A nanobody against an IPT/TIG domain-containing protein from unclassified Acidobacteriota

Target sequence: MITLQNKPQIQVSTSRVKSGDLVFVMGTGFTPDRTAMSHLRRPDGSEYNPLRLRTNGRGEFSHKIDTTMLDTGAFEVWVEDEASKVLSNRTQFTVE

Starting nanobody (VHH): QVQLVESGGGLVQPGGSLRLSCAASRSVSSLAAYGWYRQAPGKERESVASHTRSRGTNYADSVKGRFTISRDNAKNTVYLQMNSLKPEDTAVYYCTTREGFSWSPSWGQGTQVTVSS

Here is the predicted structure of the unmutated complex.
């Protein structure tokens, strides 16, 4: 019953945000009803601890990033499908 | 999990001063960011003052020169000194902090500041 995934993909709700606003991360093409591991890299190149997410029955998720008092600069986000170990595309948002 | 407790709010006349305190349950010396936000009735929550690693200390234009954010590591407390208070400063004031590894900030419960004659 497990289907092959074409390609885990993510989108962010905006590429630019003022500190304090939300950025939504929306994922598709993940293994259904499984864990996805979200990764976030800071402008200085360091990473947060991965955030564990749950995909729905269609292999999708949505989670939010609260940008309150994040440093300014470009952040990079990508998500690992834990079942397949495939990484999504990487995308960025800038905190102003 | 960092717990934050604000105090020092109250009723004050225009032109008056208040000092808000935010006691943290963990060391404030290790925080990546700390700040004060406020929310007036019918308005969105807004940044008042903050300190972050990349930007240093920043203030909303409406409070520059009147408010000062500071930190006392020995007392594990963040402060907001508010001088020359105006009726438009009336709001619930929230302390917020961010640890370096956390996806989410921590928030206090808020303390009411009312500036009225």
């Amino acid at each position: 019953m497990i289907t092959l995934q074409n390609k885990p993909q993510i989108q962010v709700s905006t590429s630019r945000v003022k500190s304090g606003d939300l950025v939504f991360v929306m994922g598709t093409g993940f293994t259904p009803d499984r864990t996805a591991m979200s990764h976030l890299r800071r402008p200085d190149g360091s990473e947060y601890n991965p955030l564990r997410l749950r995909t729905n029955g269609r292999g999708e998720f949505s989670h939010k990033i609260d940008t309150t008092m994040l440093d300014t600069g470009a952040f990079e986000v990508w998500v690992e499908d834990e079942a397949s170990k495939v990484l999504s595309n990487r995308t960025q948002f800038t905190v102003e | 999990q960092v717990q934050l407790v604000e105090s020092g709010g109250g009723l004050v006349q225009p032109g008056g001063s208040l000092r808000l305190s935010c006691a943290a349950s963990r060391s404030v010396s290790s925080l990546a960011a700390y700040g004060w936000y406020r929310q007036a009735p019918g308005k969105e929550r807004e940044s008042v003052a903050s300190h972050t690693r990349s930007r240093g200390t920043n203030y909303a234009d409406s409070v520059k020169g009147r408010f000062t954010i500071s930190r006392d590591n020995a007392k594990n407390t963040v402060y907001l000194q508010m001088n020359s208070l105006k009726p438009e400063d009336t709001a619930v004031y929230y302390c917020t902090t961010r640890e370096g590894f956390s996806w989410s900030p921590s928030w206090g419960q808020g303390t009411q500041v009312t500036v009225s004659s």

The site combined strand residues of the target, including Leu40, Leu51 and Ile65, with loops around Arg42 to Pro50 and Thr67 to Thr72. The binder's CDR3 laid Trp103 against the strands and Arg98 along target residues 66 to 70. CDR2 reached the target's Asp71, Thr72 and Glu96, while Ala33, Thr52 and Thr96 of the binder gathered around the target's Met69.

All structures and outcomes were computed, not measured by experiment. Each variant was made from the template, the best design up to that point. Mutations were always in the binder, and numbering runs sequentially along each chain rather than by an antibody scheme.

1. Arg55 to Ile with Gly100 to Ala: predicted binding held steady, and the template was kept. In CDR2, Ile55 gave up the arginine's hydrogen bond to the backbone of target Glu96 and rested against Asp71 and Thr72. In CDR3, Ala100 preserved the main-chain bond to target Arg42, and neighbouring Phe101 gained one to target Asn49. Gains and losses may have cancelled.

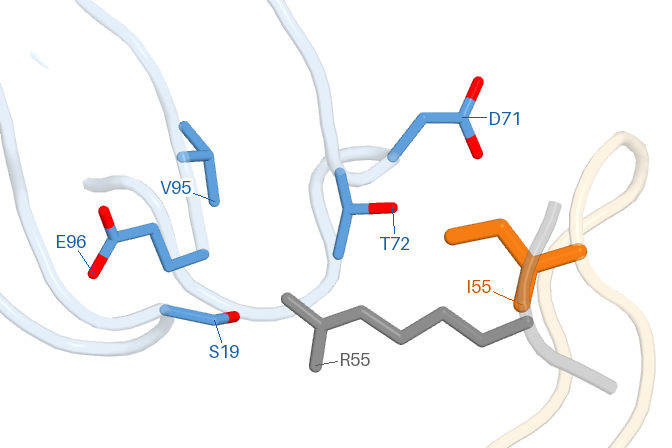
Arg55 to Ile beside target Asp71, Thr72 and Glu96, with the old side chain gray, the new one orange and target residues blue. Here and below, any dashes link polar atoms that lie close in one sampled model; the description keeps to bonds found in a majority of the models.

2. Phe101 to Glu and Ser102 to Tyr were introduced together in CDR3. Predicted affinity improved, and this variant became the template. Phe101 had only grazed the target's Arg42, Tyr48 and Asn49, whereas Glu101 formed a backbone-to-backbone hydrogen bond with Asn49. Tyr102, like the serine, scarcely reached target Tyr48. Binder Ser50 also met Met69, while Pro105 left Thr68. Since the new bond involved no side chain, the pair may have acted through the shape of the loop.

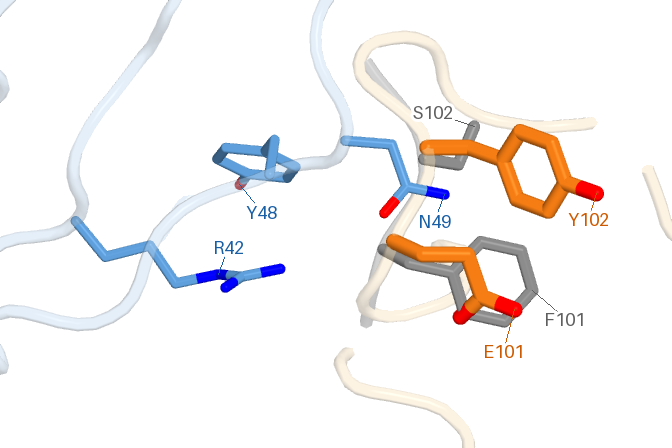
Phe101 to Glu and Ser102 to Tyr near target Arg42, Tyr48 and Asn49.

3. The Tyr102 to Gln substitution reduced predicted affinity and was discarded. Both side chains only brushed target Tyr48, but with glutamine the backbone bond between binder Glu101 and target Asn49 disappeared, although Pro105 regained Thr68. The aromatic ring probably contributed indirectly, perhaps by steadying this stretch of CDR3.

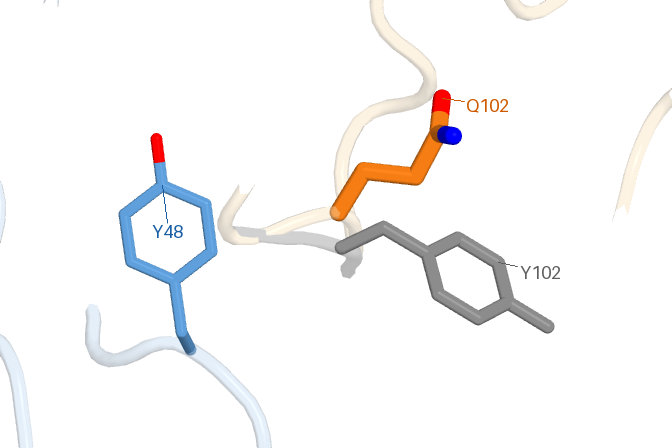
Tyr102 to Gln beside target Tyr48.

4. The Arg98 to Lys variant was expected to bind far less avidly than the template, and was dropped. In CDR3, the arginine had hydrogen-bonded to the backbone of target Asp66 and Thr68 while lying against Met69 and Leu70. Lysine touched Tyr48 and Leu70 and made neither bond. Positive charge alone was evidently insufficient: a flat guanidinium group can donate to separate backbone carbonyls in a geometry that a lysine amine cannot easily copy.

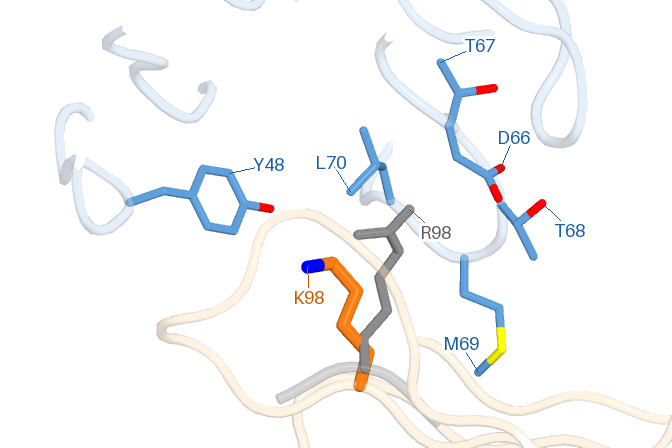
Arg98 to Lys near target Tyr48 and the segment from Asp66 to Leu70.

5. Thr96 to Val with Arg98 to Leu: predicted binding deteriorated sharply, and neither was retained. Val96 kept the threonine's contact with target Met69. Leu98 also touched Met69 but had no polar group for the target backbone. CDR2 lost hydrogen bonds to Thr72 and Glu96, and binder Arg53 came close to the like charge of target Arg42. Given the lysine result, position 98 was the likelier cause, though the valine was not tested alone.

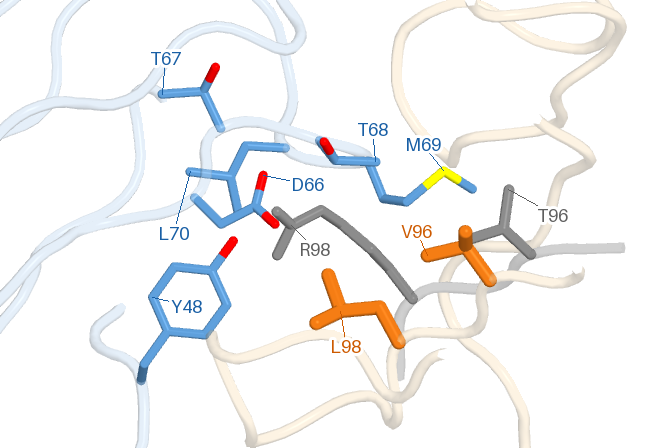
Thr96 to Val and Arg98 to Leu near target Tyr48 and Asp66 to Leu70.

6. Tyr34 to Ile in CDR1 was combined with Thr97 to Val in CDR3. Predicted affinity improved, and both mutations entered the template. Each position had only marginal contact with target Met69 before and after, and the sole addition was the return of binder Pro105 to target Thr68. These contacts explained little. Branched hydrophobic side chains may have supported the loops from within the nanobody, but their separate effects were unresolved.

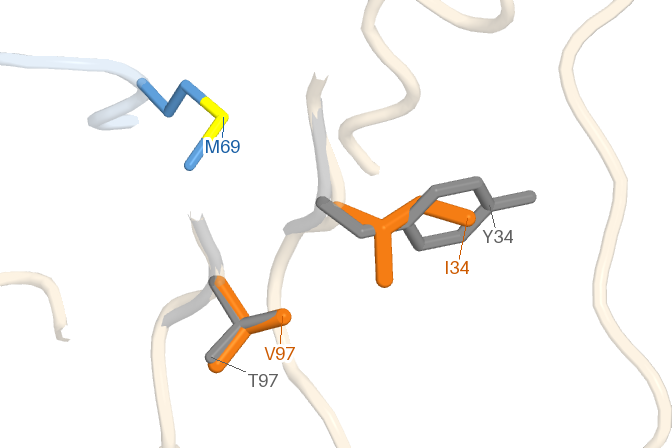
Tyr34 to Ile and Thr97 to Val near target Met69.

7. The Thr52 to Arg substitution greatly reduced predicted affinity and was not kept. The arginine maintained this CDR2 position's contact with target Met69 and added a hydrogen bond to the backbone of Leu70. However, binder Ser54 lost its main-chain bond to Asp71, and Arg55 its bond to Glu96. The long side chain seemed to unseat its neighbours, at a cost the new bond did not repay.

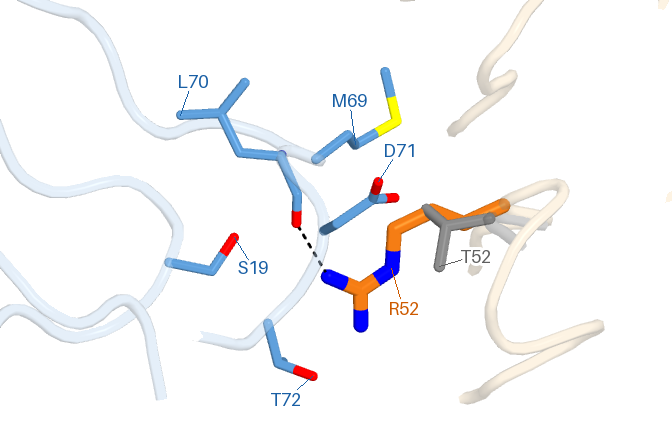
Thr52 to Arg beside target Met69, Leu70, Asp71 and Thr72.

8. The Gly100 to Asn variant was expected to bind more avidly than the template, and replaced it. Asparagine made the same main-chain hydrogen bond to target Arg42 as glycine, so the contacts did not account for the gain. One possibility was that it restrained CDR3, since asparagine is less flexible than glycine yet tolerates many of the same turn conformations.

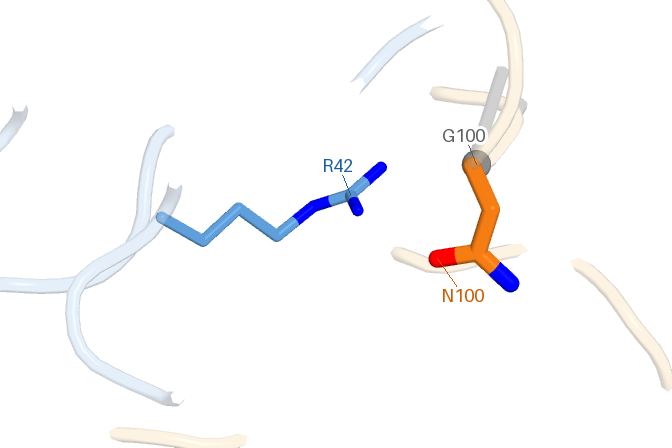
Gly100 to Asn beside target Arg42.

9. Ala33 to Ile with Glu101 to His: predicted binding deteriorated severely, and the template stood. Ala33 of CDR1 had sat against target Met69, and Glu101 had both touched Asn49 and bonded to its backbone. The variant could not be placed reliably on the target, so its contacts were unknown. Crowding at Met69 or a disturbed CDR3 were both plausible.

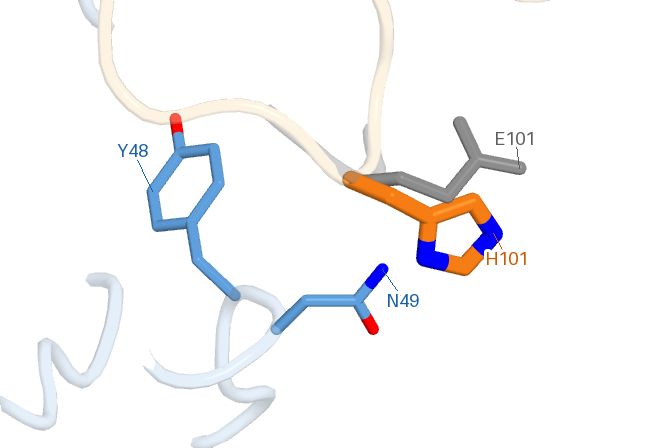
Glu101 to His near target Tyr48 and Asn49.

10. Ser54 was changed to Lys in CDR2. Predicted affinity was maintained, and the template kept its serine. Lysine lost the side-chain hydrogen bond to target Asp71 but preserved the main-chain bond, the packing against that residue and the bond to the Thr72 backbone. Binder Thr52 and Arg55 picked up bonds to Asp71, and Arg55 another to Leu70 as it left Thr72. The loop appeared to compensate by redistributing its hydrogen bonds.

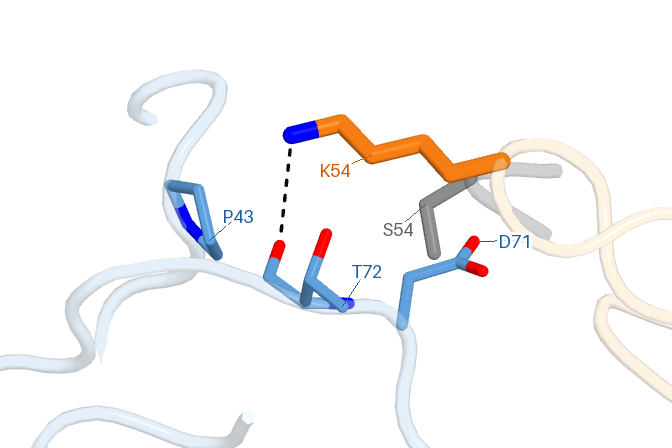
Ser54 to Lys near target Pro43, Asp71 and Thr72.

11. The Arg98 to Tyr substitution strongly reduced predicted affinity and was set aside. Tyrosine lay against the target's Tyr48, Asp66, Thr68 and Leu70 and still bonded to the Asp66 backbone, but not to that of Thr68. Binder Tyr37 lost contact with Thr68, Thr52 slipped from Met69, and Arg53 approached target Arg42. Broad aromatic contact apparently could not replace the arginine's bridging of the target loop.

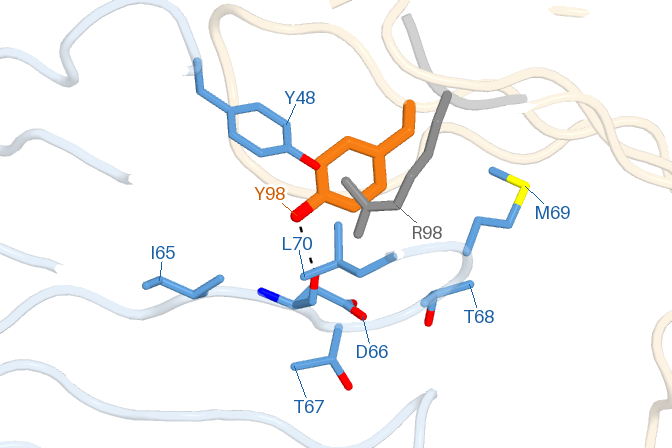
Arg98 to Tyr near target Tyr48 and the segment from Ile65 to Leu70.

12. The variant combining Arg53 to Gln and Arg98 to Leu was expected to bind far less avidly, and was discarded. In the template, Arg53 of CDR2 formed a salt bridge with target Asp44 and a main-chain bond to Asp71; glutamine made no lasting contact. Leu98 preserved the packing against Met69 and Leu70 without the arginine's hydrogen bonds. Because other changes at 98 were costly by themselves, the value of the salt bridge remained uncertain.

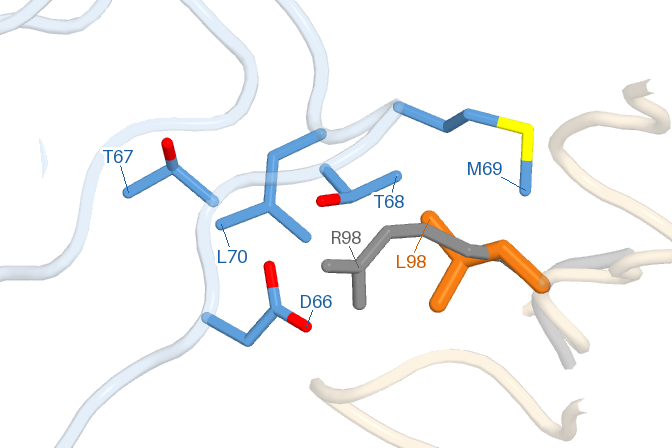
Arg98 to Leu beside target Asp66 to Leu70.

13. Ser54 to Ala with Tyr102 to Asp: predicted binding deteriorated markedly, and neither was carried forward. Ala54 kept its main-chain bond to target Asp71 but lost the serine's other bonds to Asp71 and Thr72. Binder Arg53 and Arg55 also lost hydrogen bonds. Asp102 remained peripheral to target Tyr48, and the Glu101 bond to Asn49 vanished, as it had with Gln102. Both loops seemed to loosen, so neither mutation could be singled out.

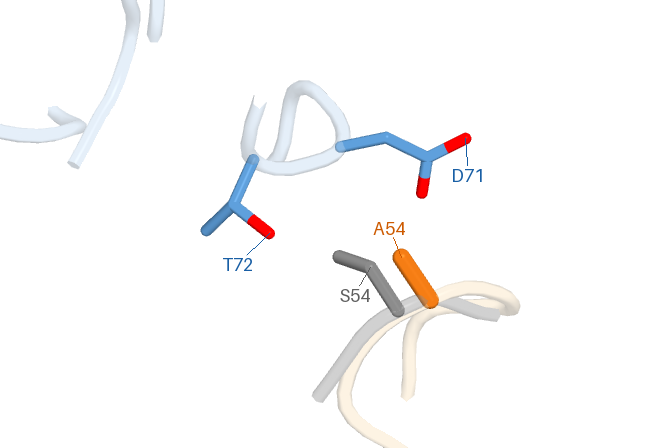
Ser54 to Ala beside target Asp71 and Thr72.

14. Pro105 was changed to Leu in CDR3. Predicted affinity worsened greatly, and the proline stayed. It had rested against target Asp66 and Thr68, whereas leucine reached only Thr68. Binder Tyr37 also parted from Thr68, and Arg98 from Met69. The compact ring, which restricts its own backbone, probably helped the surrounding side chains fit the target loop.

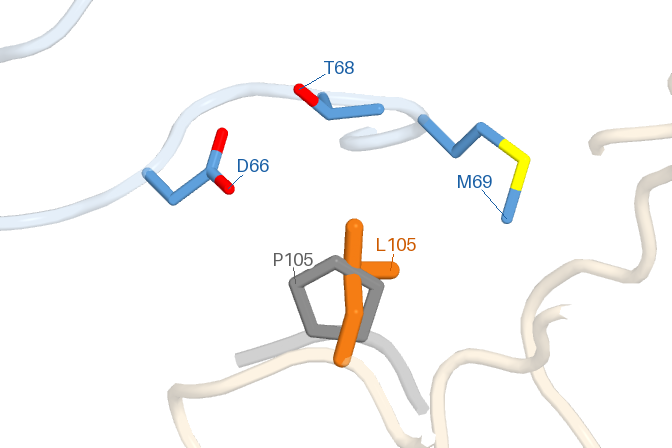
Pro105 to Leu near target Asp66, Thr68 and Met69.

15. The Trp103 to Ile substitution sharply reduced predicted affinity and was rejected. The tryptophan had covered the target's Ser38, His39, Leu40, Tyr48, Leu51, His63 and Ile65 and hydrogen-bonded to the Asn49 backbone. Isoleucine merely skimmed His63 to Asp66. Binder Tyr102 took up contacts with Ser38, Leu40 and Leu51, but Arg53, Arg55 and Asn100 lost hydrogen bonds. The patch appeared to need the indole's combination of a broad nonpolar face and a hydrogen-bond donor.

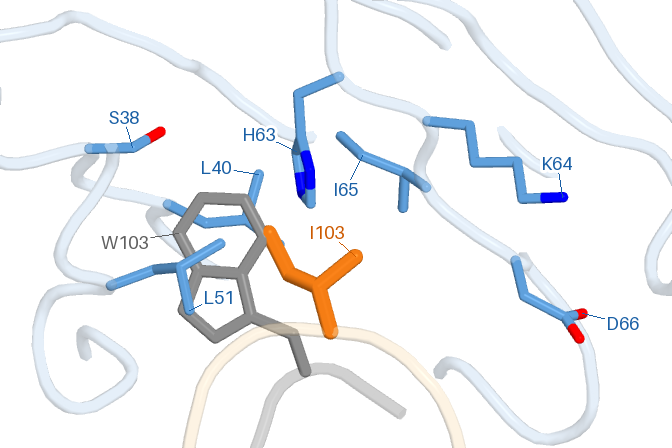
Trp103 to Ile near target Ser38, Leu40, Leu51, His63 and Ile65.

16. The Arg98 to Glu variant was expected to bind far less avidly than the template, which was retained. No dependable binding geometry emerged. A carboxylate cannot donate the hydrogen bonds that arginine made to the target's Asp66 and Thr68 backbone, and it may also have been repelled by the Asp66 side chain.

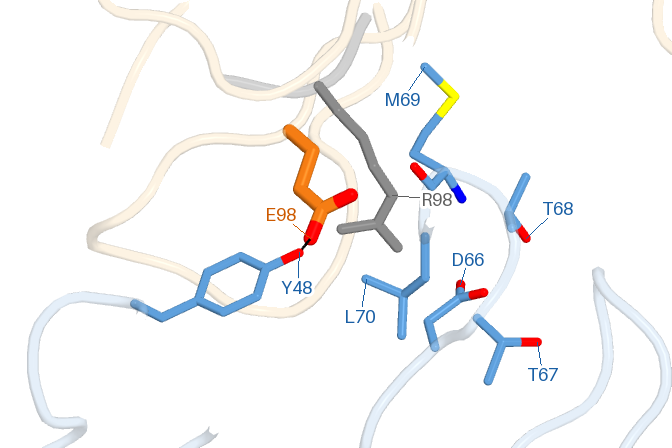
Arg98 to Glu near target Tyr48 and Asp66 to Leu70.

The best design overall was variant 8, which carried Tyr34 to Ile, Thr97 to Val, Gly100 to Asn, Phe101 to Glu and Ser102 to Tyr. Its interface was modelled with confidence, and it was predicted to bind far better than the starting nanobody.

Final sequence: QVQLVESGGGLVQPGGSLRLSCAASRSVSSLAAIGWYRQAPGKERESVASHTRSRGTNYADSVKGRFTISRDNAKNTVYLQMNSLKPEDTAVYYCTVRENEYWSPSWGQGTQVTVSS

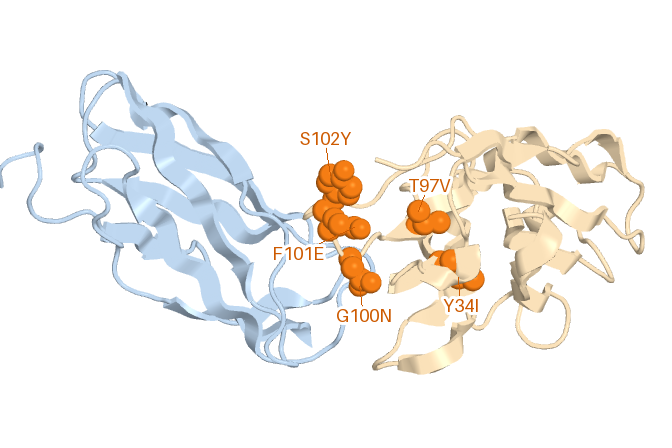
The final complex, with the target pale blue, the binder pale orange and the side chains that differ from the start as orange spheres.

The predictions favored a binder built around Trp103, spread over the target's Leu40, Leu51 and Ile65, and Arg98, bonded to the backbone of Asp66 and Thr68, with Pro105 fitted alongside. Around target Met69 they favored the compact Thr52, and the best design also kept Ala33 and Thr96 there. Its CDR2 offered hydrogen bonds to Asp71 and Thr72, with serine or lysine acceptable at 54, and Arg53 paired with target Asp44. Gains came from positions with little direct side-chain contact: Asn100, Glu101 together with Tyr102, and Ile34 together with Val97. The predictions argued against every replacement tried for Arg98, even lysine, and against an aliphatic residue at 103, a long side chain at 52, and giving up the rings of Pro105 or Tyr102.